Student: The target is the bacterial ribonuclease VapC, and the binder is a nanobody, numbered sequentially along its chain.

Target: MIVVDTNVLVRLLVDDPGSGEQVRTARTRVKHAKQVFVPQVVQAETVWVLESAYGLDKTTIISILEHLARNQAFVLQHEASHQKALSAYRKGSADFADYLIWAQCEAAGHPLLTFDRRLARTAGVIGLGP

Starting nanobody: QVQLQESGGGLVQPGGSLRLSCAASGRTFSFFSMSWFRQAPGKEREFVAVAGPSGGSTFYADSVQGRFTVSRDDAKNTVYLQMNSLKPEDTAVYYCAIGLALLWDIFPDYWGQGTQVTVSA

Predicted complex (target, then binder):
């Protein structure tokens, strides 16, 4: 089992198979290791990179996140929180990272305070207003 | 809810041609790899060809290089395999698969039902 950073994960998820030798090396290492551990911070940063650097729309990002959660090559840190955040992300309009924060707070039994009206619509979240 | 349906298989003479199609439904896969595998009786399933994400590269197994061409139509959510100069050793059930761009052969997430190709000697 190996651990990947955000740059490696993004390339594994959306890069072209014909990309250069660095991509081929990453693929070979993943194939040999058979499993890749994905830290939760990497899960959050990956979505930001897909949105801002790759310009992917939300529907495409949700498809990639669903694929990541289902694919046997990946072991997600706090998988239950990932699935909970993804479910909320489909229905709501806040950022995926906000829903990961919410899911962790729920798991820890702690209230989440926010100034973000979009996130405040989520169950158990306390909106503080503007 | 994702379904992959292959078509275009059949019986063909050596040296002949066939075109396989695989239509995906349930969601769009433009950012995923779409690939073909085959399995002959009593053998393990083997890689044939992959079309990377839209506008991306293609790769082929050595045994089919120069004879087979993979392509995709993202508007129709469909991958194709043009098979020319067919040989008896190409006889197999052909499967389409969808997976992550760089992980297309490690753990494909979706598999089709398969279509039989028979090349009679």

Where does it sit?

Tutor: On a largely helical surface, where the target's Leu12, Leu13, Val23, Ile64 and Phe74 lie among polar residues such as Asp15, Arg27, Lys31 and His67. Every structure and binding effect here is computed, not measured.

Student: The first round is L102I in CDR3. Leu102 rests against the target's Leu12 and Val23, and its backbone hydrogen-bonds to Leu12 and Arg27.

Tutor: Predicted affinity is about unchanged, so the baseline stays. Isoleucine adds contact with the target's Asp15 and Arg27 but loses the Leu12 hydrogen bond, perhaps an even trade.

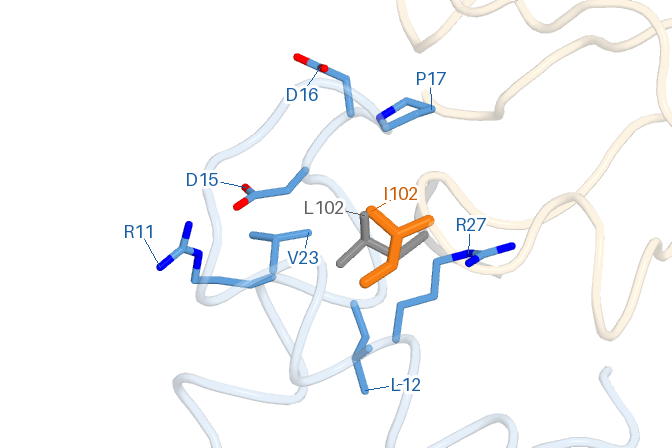
L102I near target Leu12, Val23 and Arg27, with the old side chain gray, the new orange and the target blue. Here and below, any dashes link polar atoms that lie close in one sampled model; the text goes by what most predictions agree on, which may be fewer bonds.

Student: What about D109Y? This CDR3 aspartate touches and hydrogen-bonds to the target's His67.

Tutor: It is predicted to impair binding. No reliable placement emerges, so crowding by the ring is only a guess.

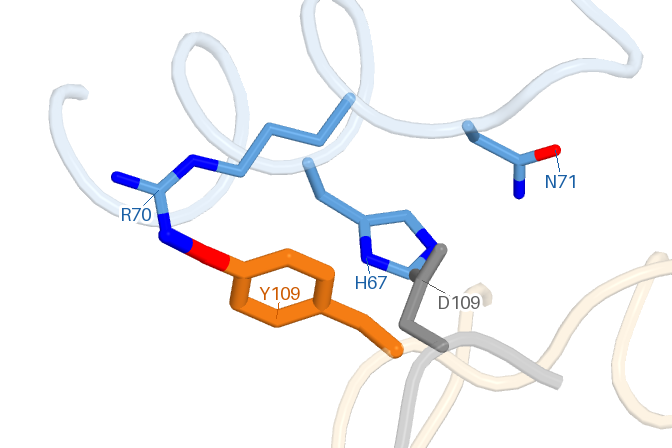
D109Y beside target His67, Arg70 and Asn71.

Student: And L102Q, replacing that same leucine against the target's Leu12 and Val23?

Tutor: The calculation favors it, making it the baseline. Glutamine keeps leucine's contacts and adds hydrogen bonds to the target's backbone at Asp15 and Asp16. Its amide probably suits this boundary between greasy side chains and an exposed loop.

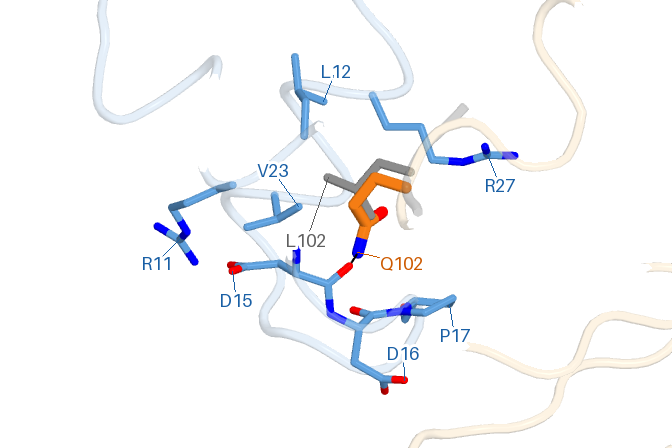
L102Q among target Leu12, Asp15, Asp16 and Val23.

Student: Next is F31V/S57R/I106L/D109L. In CDR1, Phe31 touches the target's Leu56 and Thr60; in CDR2, Ser57 hydrogen-bonds to its Asp16. In CDR3, Ile106 meets target Lys31 and Asn71, and Asp109 meets His67.

Tutor: This is predicted to bind better, and all four carry forward. Val31 lies against target Thr60 and Ile64, Leu106 against Ala73, and Leu109 against His67 and Arg70, while Arg57 only grazes Asp15. The binder's Gln102 now bonds to the target's Val14 backbone. Better nonpolar packing may explain the gain, but no single substitution can take credit.

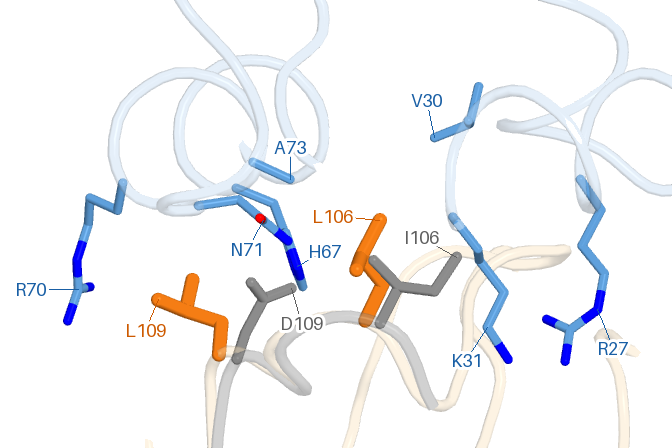
I106L and D109L near target Lys31, His67, Arg70 and Ala73.

Student: How about R27F/L100P? The binder's Arg27, in CDR1, pairs with target Glu66 and hydrogen-bonds to Ser63. Leu100, in CDR3, nestles against target Leu13, His67 and Phe74.

Tutor: Predicted affinity is far lower. Phe27 merely touches target Ser63, and Pro100 keeps only His67. Losing either the salt bridge or the hydrophobic packing could be responsible.

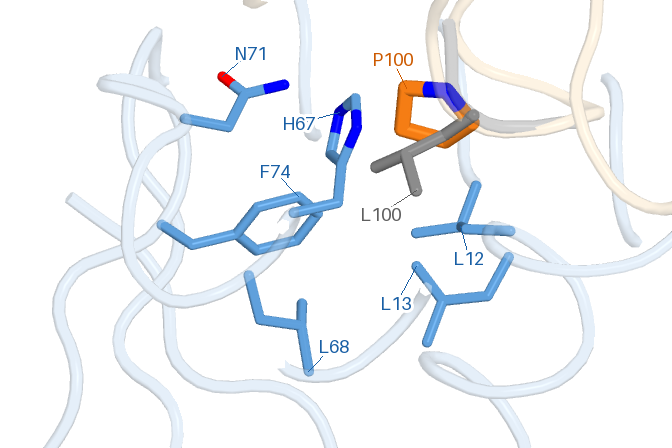
L100P near target Leu13, His67 and Phe74.

Student: What if L100Y alone replaces that leucine between the target's Leu13, His67 and Phe74?

Tutor: It is strongly disfavored by the calculation. Tyrosine keeps those partners and hydrogen-bonds to the target's backbone at Ile64 and Leu68, but the binder's Leu103 loses target Arg27 and Val30. In this setting, the ring may fit at the expense of the neighboring loop residues.

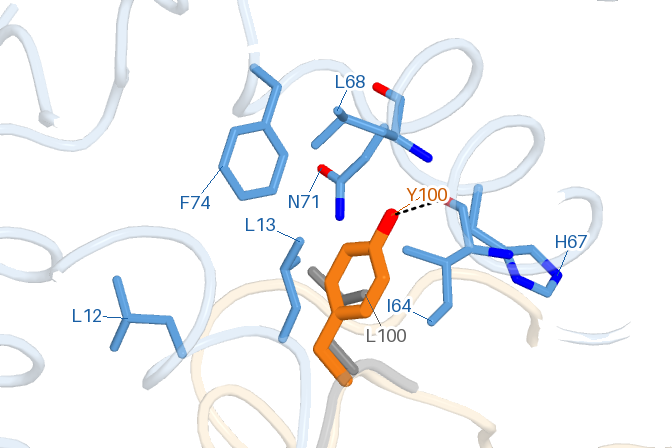
L100Y among target Leu13, Ile64, His67 and Phe74.

Student: Then L103F/F107I, both in CDR3. Leu103 touches the target's Leu12, Arg27, Val30 and Phe74. Phe107 covers its Gln72 and Ala73, with a backbone hydrogen bond to Asn71.

Tutor: The pair is predicted to bind much worse, and its position on the target is uncertain. Phenylalanine may be too big for 103, though the two effects cannot be separated.

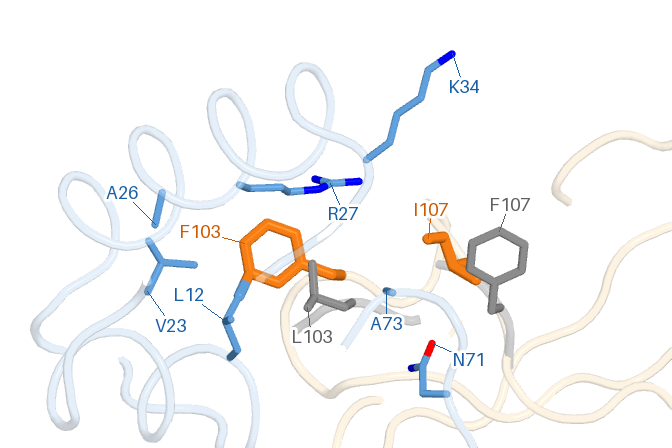
L103F and F107I near target Leu12, Arg27, Asn71 and Ala73.

Student: And F107E by itself, replacing the ring over the target's Gln72 and Ala73?

Tutor: It is predicted to impair binding severely. Glutamate hydrogen-bonds to the target's Gln72 backbone but gives up Ala73, and the binder's Val31, Phe32 and Leu103 all lose contacts. The ring probably helps steady this pose.

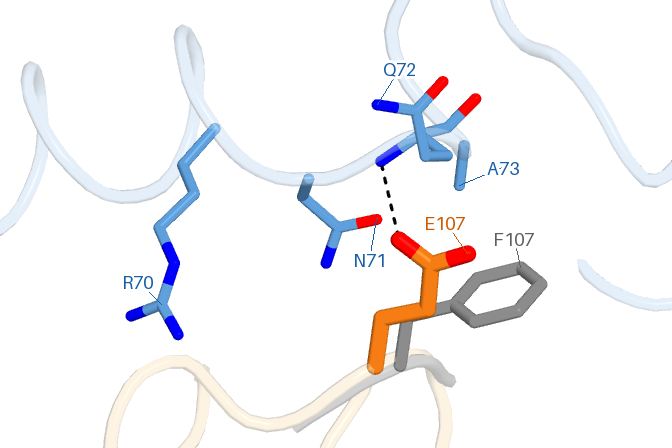
F107E beside target Asn71, Gln72 and Ala73.

Student: What does Q102L do? Gln102 touches the target's Leu12 and Val23 and hydrogen-bonds to its Val14 backbone.

Tutor: Predicted affinity drops sharply, with no dependable model of the complex. Leucine's side chain cannot make that bond. Since the starting design accommodates leucine, reliance on the amide may have grown with the other substitutions.

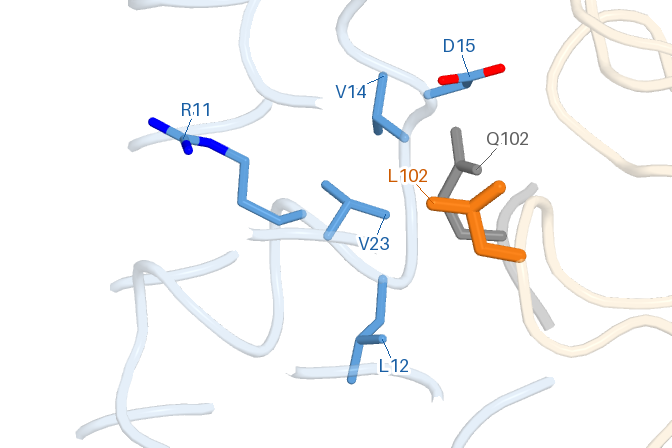
Q102L near target Leu12, Val14 and Val23.

Student: How does L100D fare, in leucine's spot against the target's Leu13, His67 and Phe74?

Tutor: The calculation heavily disfavors it. Aspartate hydrogen-bonds to target Asn71 and keeps Leu13, but loses His67 and Phe74. A short, charged group likely fills this greasy spot poorly.

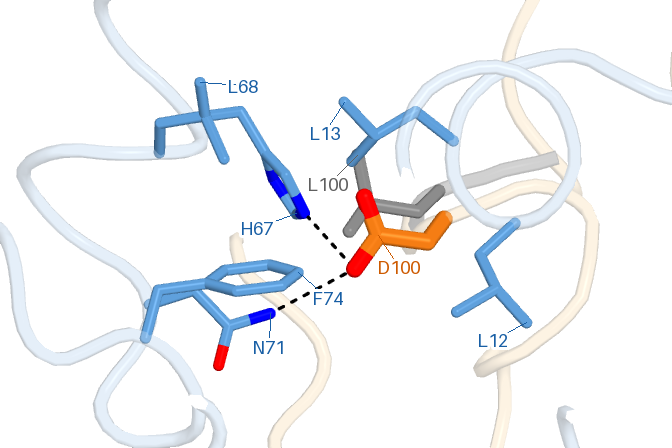
L100D near target Leu13, Asn71 and Phe74.

Student: Now G55F/I98L/L100K/L103K. Gly55 in CDR2 brushes the target's Asp15, and Ile98 in CDR3 brushes its His67. The two leucines share target Phe74 and touch Leu13 and Leu12, respectively.

Tutor: Binding is predicted to be far worse, and no convincing arrangement is found. Putting two positive charges against hydrophobic surface is a plausible cause, though the other substitutions may contribute.

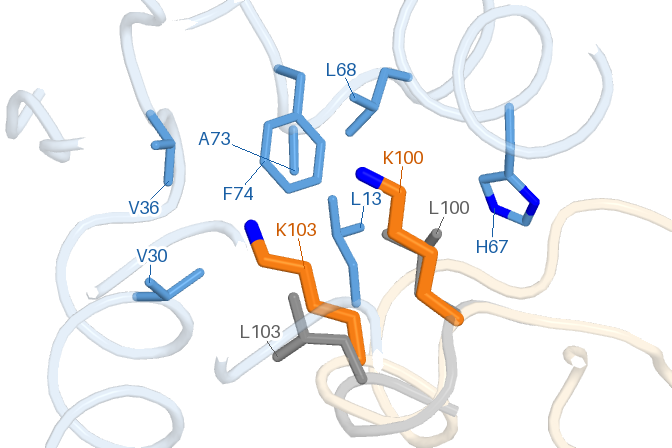
L100K and L103K, overlaid on the baseline pose, near target Leu13, Val30 and Phe74.

Student: What of P53G/L100E/D105E/L106M? Pro53 in CDR2 touches the target's Asp15, and Leu100 its Leu13, His67 and Phe74. In CDR3, Asp105 forms salt bridges with target Arg27 and Lys31, and Leu106 meets Asn71 and Ala73.

Tutor: This set is predicted to impair binding greatly, leaving its contacts uncertain. A charge at 100 is again suspect, but is not isolated here.

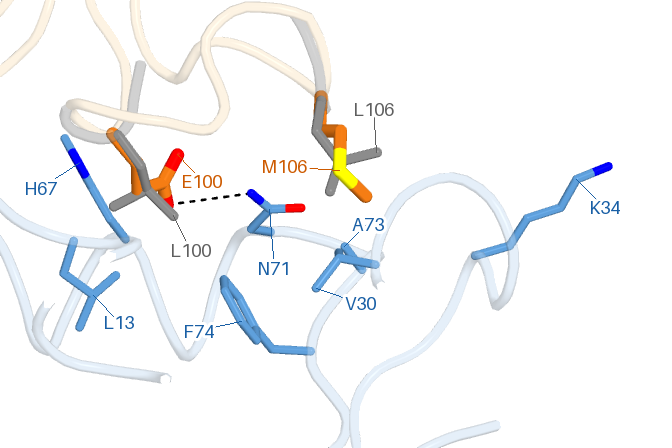
L100E and L106M near target Leu13, His67, Ala73 and Phe74.

Student: What about L100Y/F107E together? Leu100 still meets the target's Leu13, His67 and Phe74, and Phe107 its Asn71, Gln72 and Ala73.

Tutor: The pair is predicted to improve binding and becomes the baseline, although each alone is strongly disfavored. The pose shifts. Tyr100 keeps leucine's partners, adds target Ile64 and hydrogen-bonds to His67, as does the backbone of Glu107. The binder's Arg27 trades target Glu66 for Asp57, and Val31 moves onto the target's Val14. Perhaps removing the ring at 107 frees the nanobody to settle where tyrosine fits.

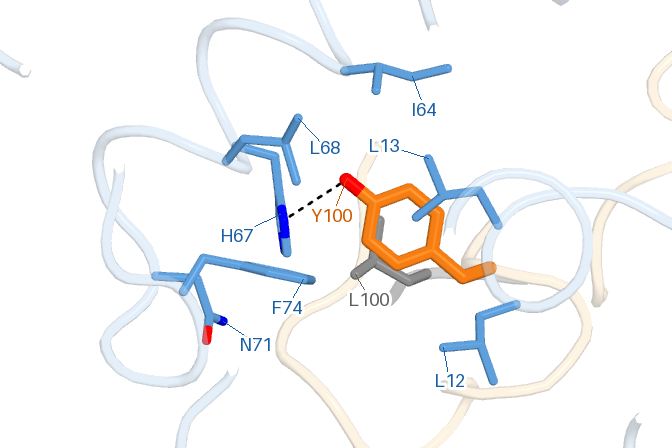
L100Y among target Leu13, Ile64, His67 and Phe74.

Student: Next, V31E/P53D. Both residues touch the target's Asp15. Val31 also pairs with its backbone and contacts the neighboring Val14.

Tutor: Predicted affinity is much lower, and the model cannot place the nanobody with confidence. Two new acids beside the target's Asp15 would probably be repelled.

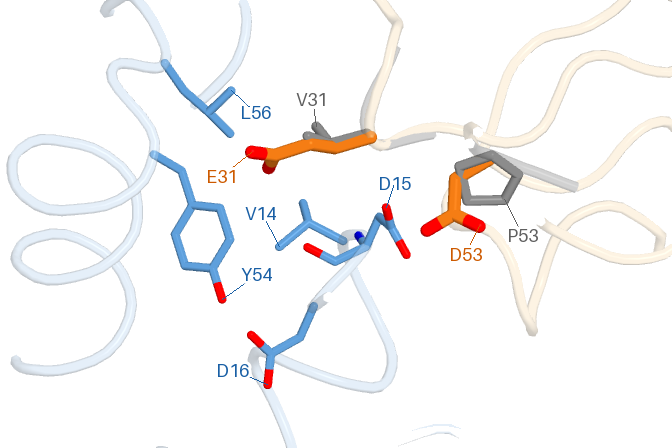
V31E and P53D, overlaid on the baseline pose, near target Val14, Asp15 and Asp16.

Student: And S54N/L106F? Ser54 in CDR2 hydrogen-bonds to the target's Asp15, while Leu106 now lies against its His67, Ala73 and Phe74.

Tutor: This is predicted to bind worse. Asn54 keeps the hydrogen bond, whereas Phe106 loses target His67. The ring may fit less well, though asparagine could share the blame.

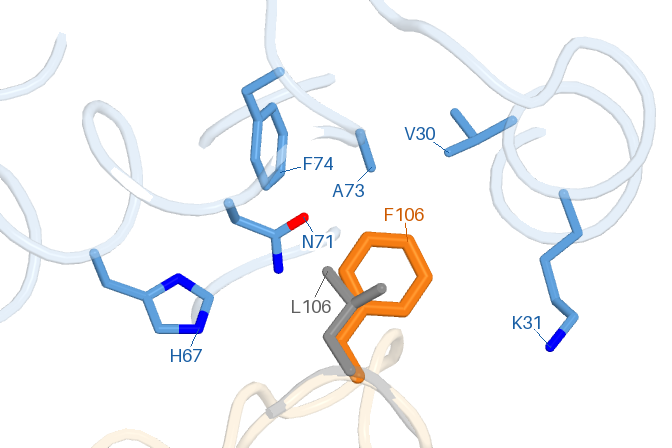
L106F near target His67, Ala73 and Phe74.

Student: How about Y100S/E107Q/P108T/Y110Q, all in CDR3? Tyr100 sits among the target's Leu13, Ile64, His67 and Phe74. Glu107 bonds to target His67, Pro108 skims His67 and Arg70, and Tyr110 touches and hydrogen-bonds to Ser63.

Tutor: The calculation strongly disfavors it and gives no trustworthy pose. Removing two rings and a stiffening proline may cost both packing and loop shape.

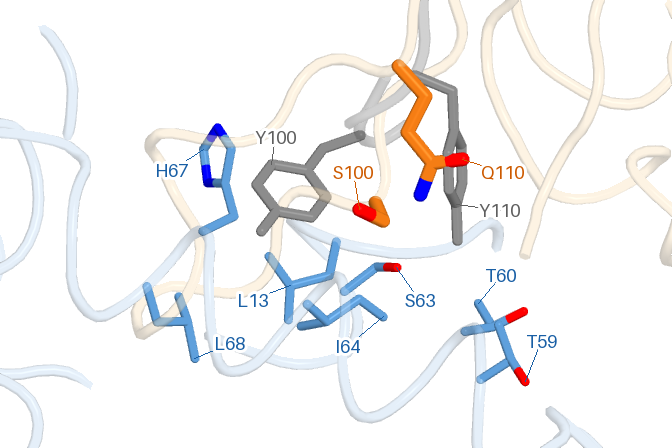
Y100S and Y110Q, overlaid on the baseline pose, near target Leu13, Ser63, Ile64 and His67.

Student: Which design is best overall?

Tutor: The baseline from the L100Y/F107E round, carrying F31V/S57R/L100Y/L102Q/I106L/F107E/D109L. It is predicted to bind far better than the start, with a confidently modelled interface.

Its sequence: QVQLQESGGGLVQPGGSLRLSCAASGRTFSVFSMSWFRQAPGKEREFVAVAGPSGGRTFYADSVQGRFTVSRDDAKNTVYLQMNSLKPEDTAVYYCAIGYAQLWDLEPLYWGQGTQVTVSA

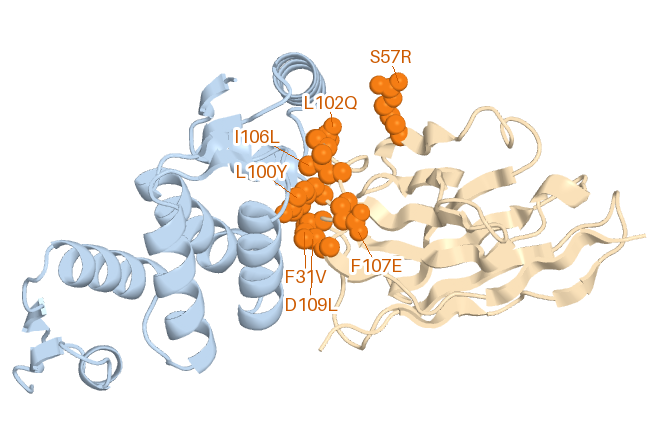
The final complex, with the target pale blue, the binder pale orange and the changed side chains as orange spheres.

Student: So what does this target want from a binder?

Tutor: The predictions favor an interface carried mainly by CDR3. Position 100 suits a sizeable, uncharged side chain against the target's Leu13, His67 and Phe74: leucine, or tyrosine when paired with Glu107. Position 102 favors glutamine, which can pack while offering an amide to the nearby target loop.

The best design also has leucines at 103, 106 and 109, and Val31 against the target's Val14. Its Asp105 pairs with target Arg27 and Lys31, and its own Arg27 with target Asp57, though none of these is varied alone.

The predictions argue against charge at 100, tyrosine at 109, and either L100Y or F107E without the other. Less certainly, they discourage rings at 103 and 106 and acids facing the target's Asp15.